The antibody Fv covered a largely helical face of an ABM domain-containing protein from Paenibacillus. Glutamates and glutamines lined this surface, around a more hydrophobic patch formed by aromatic side chains and edged by loops.

Target sequence: MYICFVEYKIEDRYLNAYRDFMKEAKGQYSNMNIYEGTDQHGLFVELWQSESGEGAQQIKEERCSEHSSFAAVGEWISGGASKLHAWVFKPF

Starting Fv: VH: EVQLVESGGGLVQPGGSLRLSCAASGFTISLKIIHWVRQAPGKGLEWVGALQIGGKTYYNSNLKSRFTISRDTSKNTVYLQMNSLRAEDTAVYYCARQHDKSLLGTLAYWGQGTLVTVSS VL: DIQMTQSPSSLSASVGDRVTITCRASESVKYWLSWYQQKPGKAPKLLIYNAKNLVSGVPSRFSGSGSGTDFTLTISSLQPEDFATYYCKQDYSRTSTFGQGTKVEIK

Predicted complex (target, then binder):
Amino acid sequence: MYICFVEYKIEDRYLNAYRDFMKEAKGQYSNMNIYEGTDQHGLFVELWQSESGEGAQQIKEERCSEHSSFAAVGEWISGGASKLHAWVFKPF
Amino acid sequence: EVQLVESGGGLVQPGGSLRLSCAASGFTISLKIIHWVRQAPGKGLEWVGALQIGGKTYYNSNLKSRFTISRDTSKNTVYLQMNSLRAEDTAVYYCARQHDKSLLGTLAYWGQGTLVTVSS
Amino acid sequence: DIQMTQSPSSLSASVGDRVTITCRASESVKYWLSWYQQKPGKAPKLLIYNAKNLVSGVPSRFSGSGSGTDFTLTISSLQPEDFATYYCKQDYSRTSTFGQGTKVEIK
């Protein structure tokens, strides 16, 4: 199982909007799970699953596109959309 | 068991308004990205707009001043409000659900369509 | 808006023929292109997404290829049920666009 890992920090004033958005996003994307940091306030991680490296790379490219269904999240990121980070990981 | 059913089509005069409904069964419509697509008689498919995650809407640039997409979660329904209708708006209107794995715009499930006729 | 141009506009072929339909985008859409089949009086049906990914339940005689601006839908051995109009659609931009369609008629 390959993973696309996406992380960012959400500004406090947008946390409620972000949580509401992600409730809907989880309904659309069953292969994505959201995690909230316990050591750093407002830090969030999306973990996307794919059975192939090509699929995980396609998820990364789509997720990071300014045209993606997730483009609104970039407006809420502390330090701006450029502070979103994403990587693909292969099974060990 | 995923179904989309459009309704509300019919005959309307130029300058009039009409609201189309897209009723969903087999899924919760507020958790899915829904698009509208139309097809004039004998013509090709034309994308109308989409209702994205979080309720944000996007429209075909030629239509966005006259058409509005909304939803009613309690009725499991998406709407297309069409105003200032013109003869060129005569078409079959489809609603479609975006593919579950697409973060962009692939359309996997389609309704049967509802016919709108704009005529004097 | 990104314009999508299909070629040919229509074609006639016999059962068993190899059929090729092309779609050209006015600017790169990378691999985010989908293909749809529409029979008269029916809603469109998704065949292929991300240029080459065949939807479950679609016959394996259908295939897609291409990237960037040039894309191809191929039917390896045309069947009577493949009489339809085929549309490409770019899924890349927020304001999505269809090609004008290619009507496939069986001789």

All structures and binding effects described here were predicted by computation, not measured. Numbering runs sequentially along each chain and follows no antibody scheme.

At the start, heavy-chain CDR-H1 and CDR-H2 lay against target E24 and Q28, while heavy-chain L103 of CDR-H3 nestled among target Y29, W48 and F70. The light chain faced target E54, Q58, E61, E62 and H67. Each variant was built on and compared with the template, the best design up to that point.

Heavy-chain G55D/L104S left predicted binding essentially unchanged, and the template stayed. Heavy-chain L104 had rested against target E62 and H67, whereas serine hydrogen-bonded to E62, perhaps compensating for the lost packing. Heavy-chain D55 found no lasting partner.

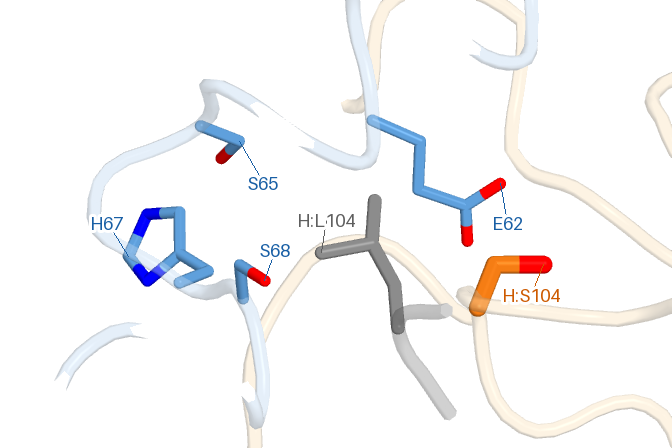
Heavy-chain L104S, with the old side chain in gray, the new one in orange and target E62, S65, H67 and S68 in blue. These views use one predicted model apiece and draw its polar contacts as dashes; the text follows the consensus of the predictions, so the two can differ.

Heavy-chain L103R with light-chain Y31E ranked far worse, and no reliable pose emerged. The old contacts suggest why: arginine brought a charge to the target's aromatic patch, while glutamate replaced a hydrogen-bond partner of target E61 with a like charge.

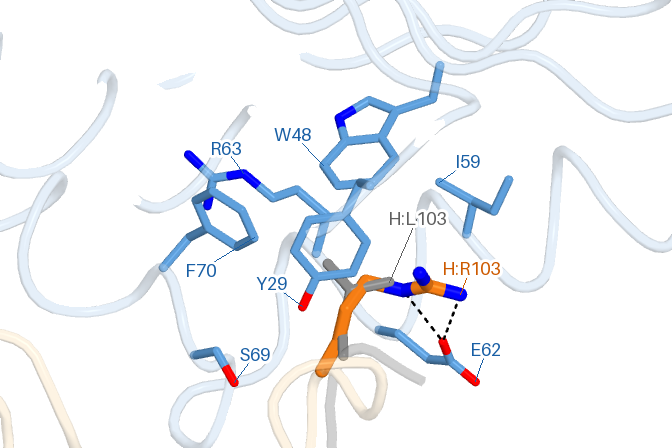
Heavy-chain L103R with target Y29, W48, E62, R63 and F70.

Heavy-chain I33V with light-chain D91E scored below the template. The isoleucine had held target Q28 through packing and a backbone hydrogen bond. Valine only grazed it, and heavy-chain H99 lost its bond to the same glutamine. Light-chain position 91 had no stable target contact before or after, so any effect there was probably indirect.

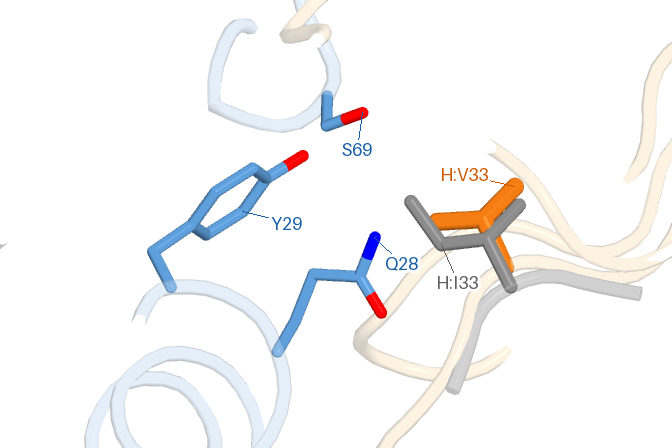
Heavy-chain I33V beside target Q28, Y29 and S69.

Heavy-chain I33Y with light-chain Y31N was expected to be a much weaker binder, and it could not be placed confidently on the target. Tyrosine may have been too bulky beside target Q28, and the light-chain substitution removed a ring that had lain against target Q58.

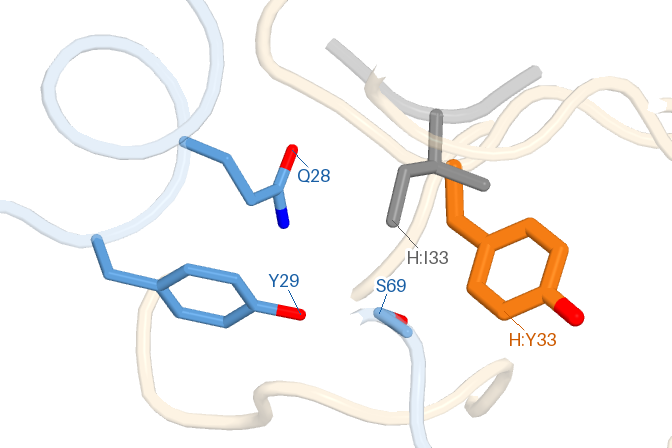
Heavy-chain I33Y, laid onto the earlier design's pose, near target Q28, Y29 and S69.

Heavy-chain L31V with light-chain S96N outperformed the template in silico and replaced it. Valine preserved leucine's packing against target E24 and G27 and its backbone bond to target Q28, while light-chain N96 made no steady contact. Light-chain R94 settled against target H67, but heavy-chain Q52 and L103 lost hydrogen bonding to target S69. These contacts did not clearly explain the gain.

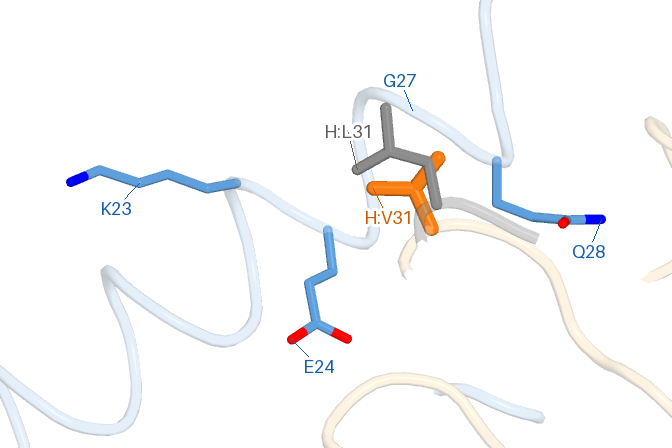
Heavy-chain L31V with target K23, E24, G27 and Q28.

With heavy-chain H99W/S102Y and light-chain R94Y, predicted binding was sharply reduced. Heavy-chain W99 lost the backbone bond to target Q28, and heavy-chain L104 came off target H67. Heavy-chain Y102 kept a backbone bond to target Y29, and light-chain Y94 stayed against target H67 while adding a bond to the backbone of target S68. The larger rings may have strained the loops enough to outweigh that addition.

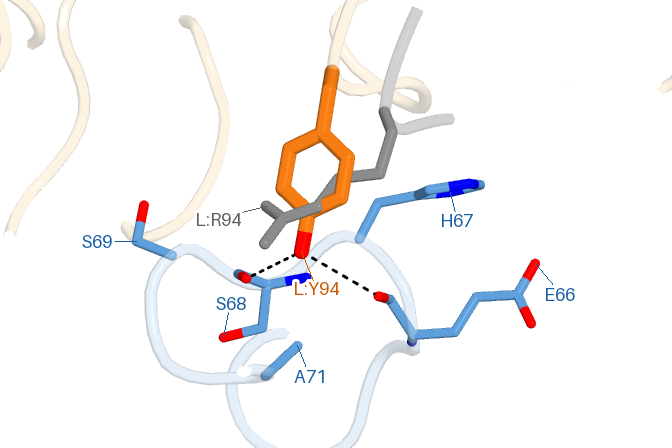
Light-chain R94Y near target E66, H67 and S68.

Heavy-chain I33V with light-chain Y31N underperformed in silico. Heavy-chain residue 33 moved from target Q28 to S69, and CDR-H1 rearranged, releasing target G27 and bringing heavy-chain T28 to target E24 and Q28. Light-chain N31 hydrogen-bonded to target Q58 but lacked tyrosine's packing and its bond to target E61. Either smaller side chain could have been responsible.

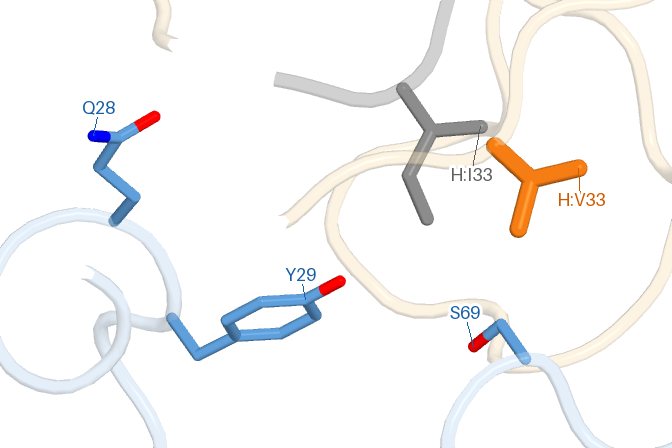
Heavy-chain I33V with target Q28, Y29 and S69.

Heavy-chain I53V with light-chain R94M ranked better and became the template. The isoleucine had spanned target F21, E24, A25, Q28 and Y29, whereas valine sat against target F21 and S69. Methionine kept arginine's packing against target H67 without the charge. CDR-H1 again left target G27 as heavy-chain T28 engaged target E24 and Q28. Because the preceding variant shared that shift, the shift alone was unlikely to explain the improvement.

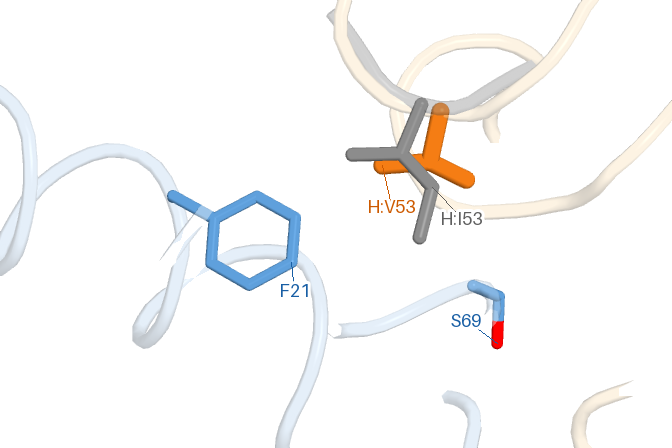
Heavy-chain I53V by target F21 and S69, with the old binder laid onto the new pose.

Heavy-chain T28D/V31T with light-chain M94I scored far below the template. Aspartate lost threonine's hydrogen bonds to target E24 and Q28, plausibly because the glutamate repelled it. Heavy-chain V31 had by now lain against target F21, E24, A25 and Q28, but its more polar replacement retreated to target G27 and Q28. Light-chain I94 scarcely reached target H67. A restored salt bridge from heavy-chain R71 to target E24 did not rescue the variant.

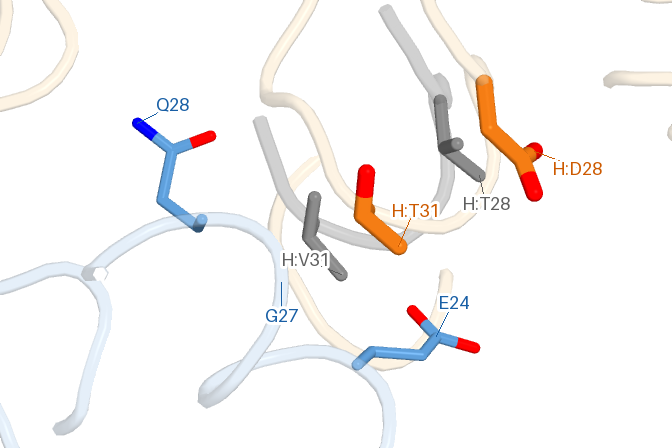
Heavy-chain T28D/V31T near target E24, G27 and Q28, with the old binder laid onto the new pose.

Heavy-chain V53H/Q98Y with light-chain N50T greatly reduced predicted binding and left the pose uncertain. In the template, heavy-chain V53 had touched target F21 and S69, heavy-chain Q98 had hydrogen-bonded to target Y29 and S69, and light-chain N50 to target Q58 and E62. Rings and a shorter threonine probably could not reproduce that fit, though their effects were not separable.

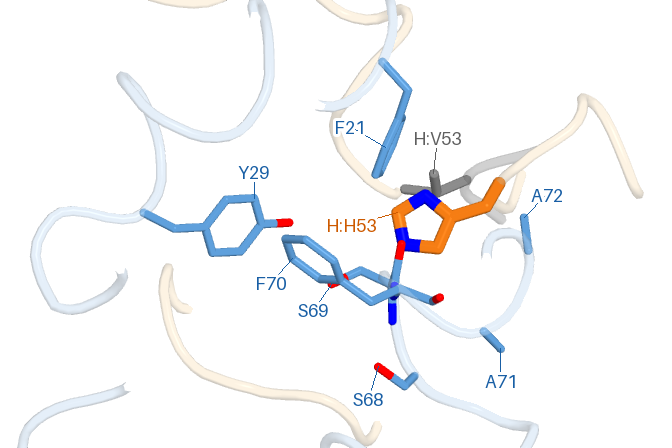
Heavy-chain V53H, laid onto the earlier design's pose, among target F21, Y29, S69 and F70.

Heavy-chain K32T/V53L ranked about level with the template and was not kept. Threonine gave up lysine's backbone-directed bond to target Q28 and its packing against target Q28 and Y29. Leucine reached further than valine, adding target E24, A25 and F70. Heavy-chain I33 regained target Q28 as heavy-chain T28 lost contacts, so gains and losses may have cancelled.

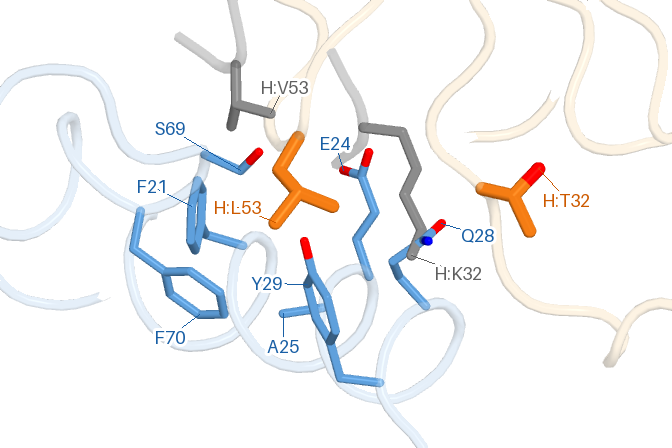
Heavy-chain K32T/V53L with target F21, E24, Q28, Y29, S69 and F70.

Heavy-chain F27S/V53I with light-chain N53I was expected to be a weaker binder. Heavy-chain I53 met the same target residues as valine, but light-chain I53 could not keep asparagine's hydrogen bond to target Q58. Heavy-chain position 27 only brushed target Q28 in either form, although removing its ring may have loosened CDR-H1 from within.

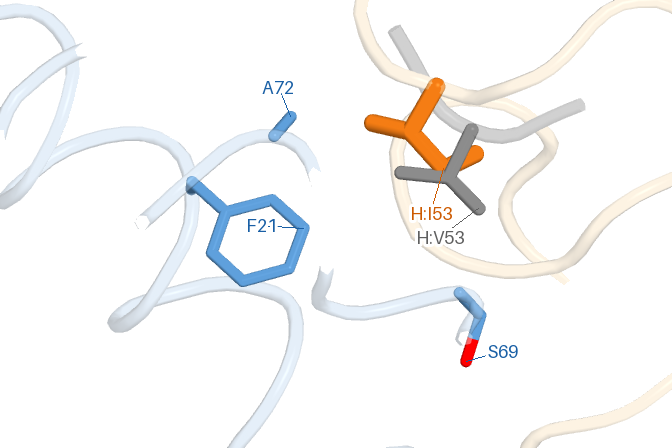
Heavy-chain V53I beside target F21, S69 and A72.

Heavy-chain L103D with light-chain N50L underperformed by a wide margin in silico. Aspartate hydrogen-bonded to target Y29, S68 and S69 but abandoned leucine's packing against target Y29, W48, R63 and F70. Those bonds probably could not repay the cost of stripping water from a carboxylate. Light-chain L50 still touched target Q58, but without asparagine's hydrogen bonds to target Q58 and E62.

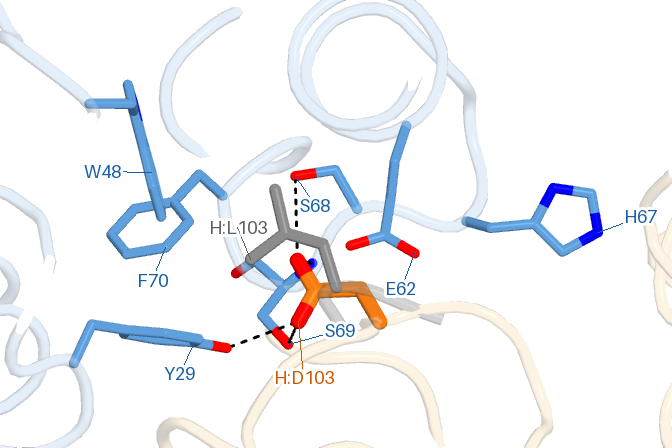
Heavy-chain L103D with target Y29, W48, E62, S68, S69 and F70.

Heavy-chain K32R/G105S with light-chain Y92F scored above the template and was carried forward. Arginine kept lysine's bond to the backbone of target Q28 and its packing against target Y29. Light-chain F92 lost a backbone bond to target H67, and heavy-chain S105 had no persistent target contact. The contacts left this gain unexplained, although replacing glycine may have steadied CDR-H3.

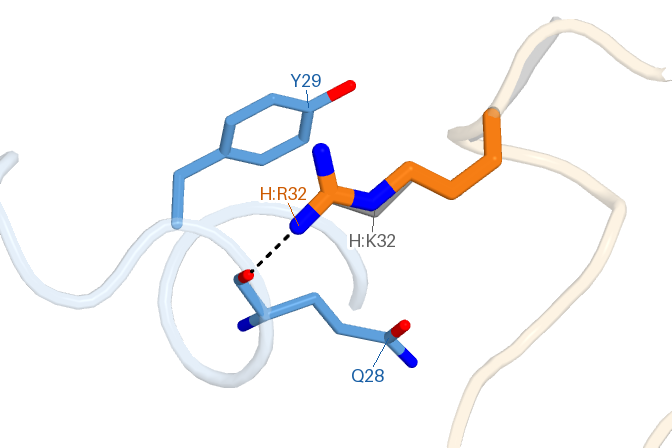
Heavy-chain K32R next to target Q28 and Y29.

Heavy-chain R32K/T106P improved predicted binding and gave a new template. The restored lysine again lay against both target Q28 and Y29. Proline made no steady target contact, but light-chain K30 gained a salt bridge to target E61, and light-chain W32 a hydrogen bond to target E62. Since lysine had been present in earlier templates, a CDR-H3 stiffened by proline was a plausible, though unisolated, cause.

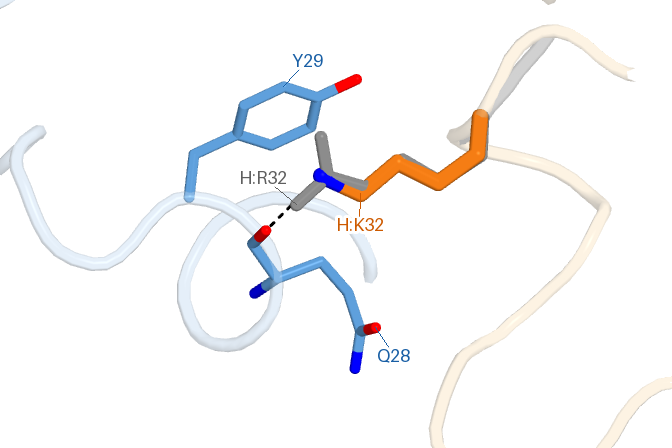
Heavy-chain R32K next to target Q28 and Y29.

This design was the best overall, ranking far better than the start and having a confidently predicted interface. It carried heavy-chain L31V/I53V/G105S/T106P and light-chain Y92F/R94M/S96N.

Final Fv: VH: EVQLVESGGGLVQPGGSLRLSCAASGFTISVKIIHWVRQAPGKGLEWVGALQVGGKTYYNSNLKSRFTISRDTSKNTVYLQMNSLRAEDTAVYYCARQHDKSLLSPLAYWGQGTLVTVSS VL: DIQMTQSPSSLSASVGDRVTITCRASESVKYWLSWYQQKPGKAPKLLIYNAKNLVSGVPSRFSGSGSGTDFTLTISSLQPEDFATYYCKQDFSMTNTFGQGTKVEIK

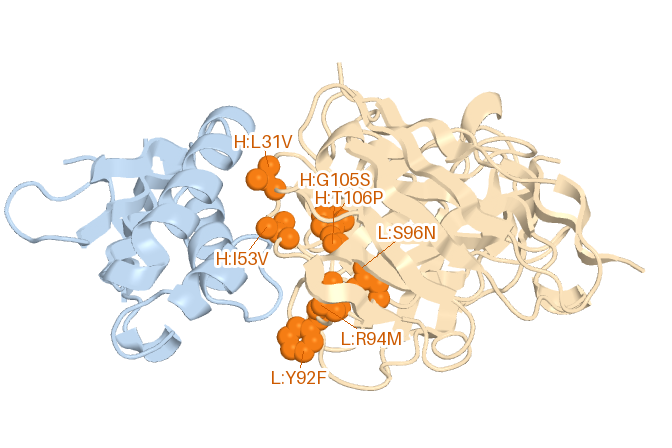
The whole final complex, with the target in pale blue, the binder in pale orange and side chains that differ from the start as orange spheres.

For this target, the predictions favored a hydrophobic anchor surrounded by well-matched polar contacts. Heavy-chain L103 supplied the anchor against target Y29, W48 and F70. Compact aliphatic side chains at heavy-chain 31 and 53 suited the area around target F21, with leucine also tolerated at 53 in one combination. Heavy-chain T28, K32, I33 and Q98 held target E24, Q28, Y29 and S69. Along the target's acidic helix from E54 to E62, the favored light chain offered aromatic Y31 and W32, the amides of N50 and N53, and positive K30 and K52, while light-chain M94 lay against target H67. Less flexible residues at heavy-chain 105 and 106 accompanied gains without steadily touching the target.

The predictions disfavored variants with a charge at heavy-chain 103, acids facing target glutamates, new rings at heavy-chain 33, 53, 98 or 99, a smaller side chain at heavy-chain 33, or lost light-chain hydrogen bonds to target Q58, E61 and E62. Each warning came from combined substitutions, so none established the cost of a single change.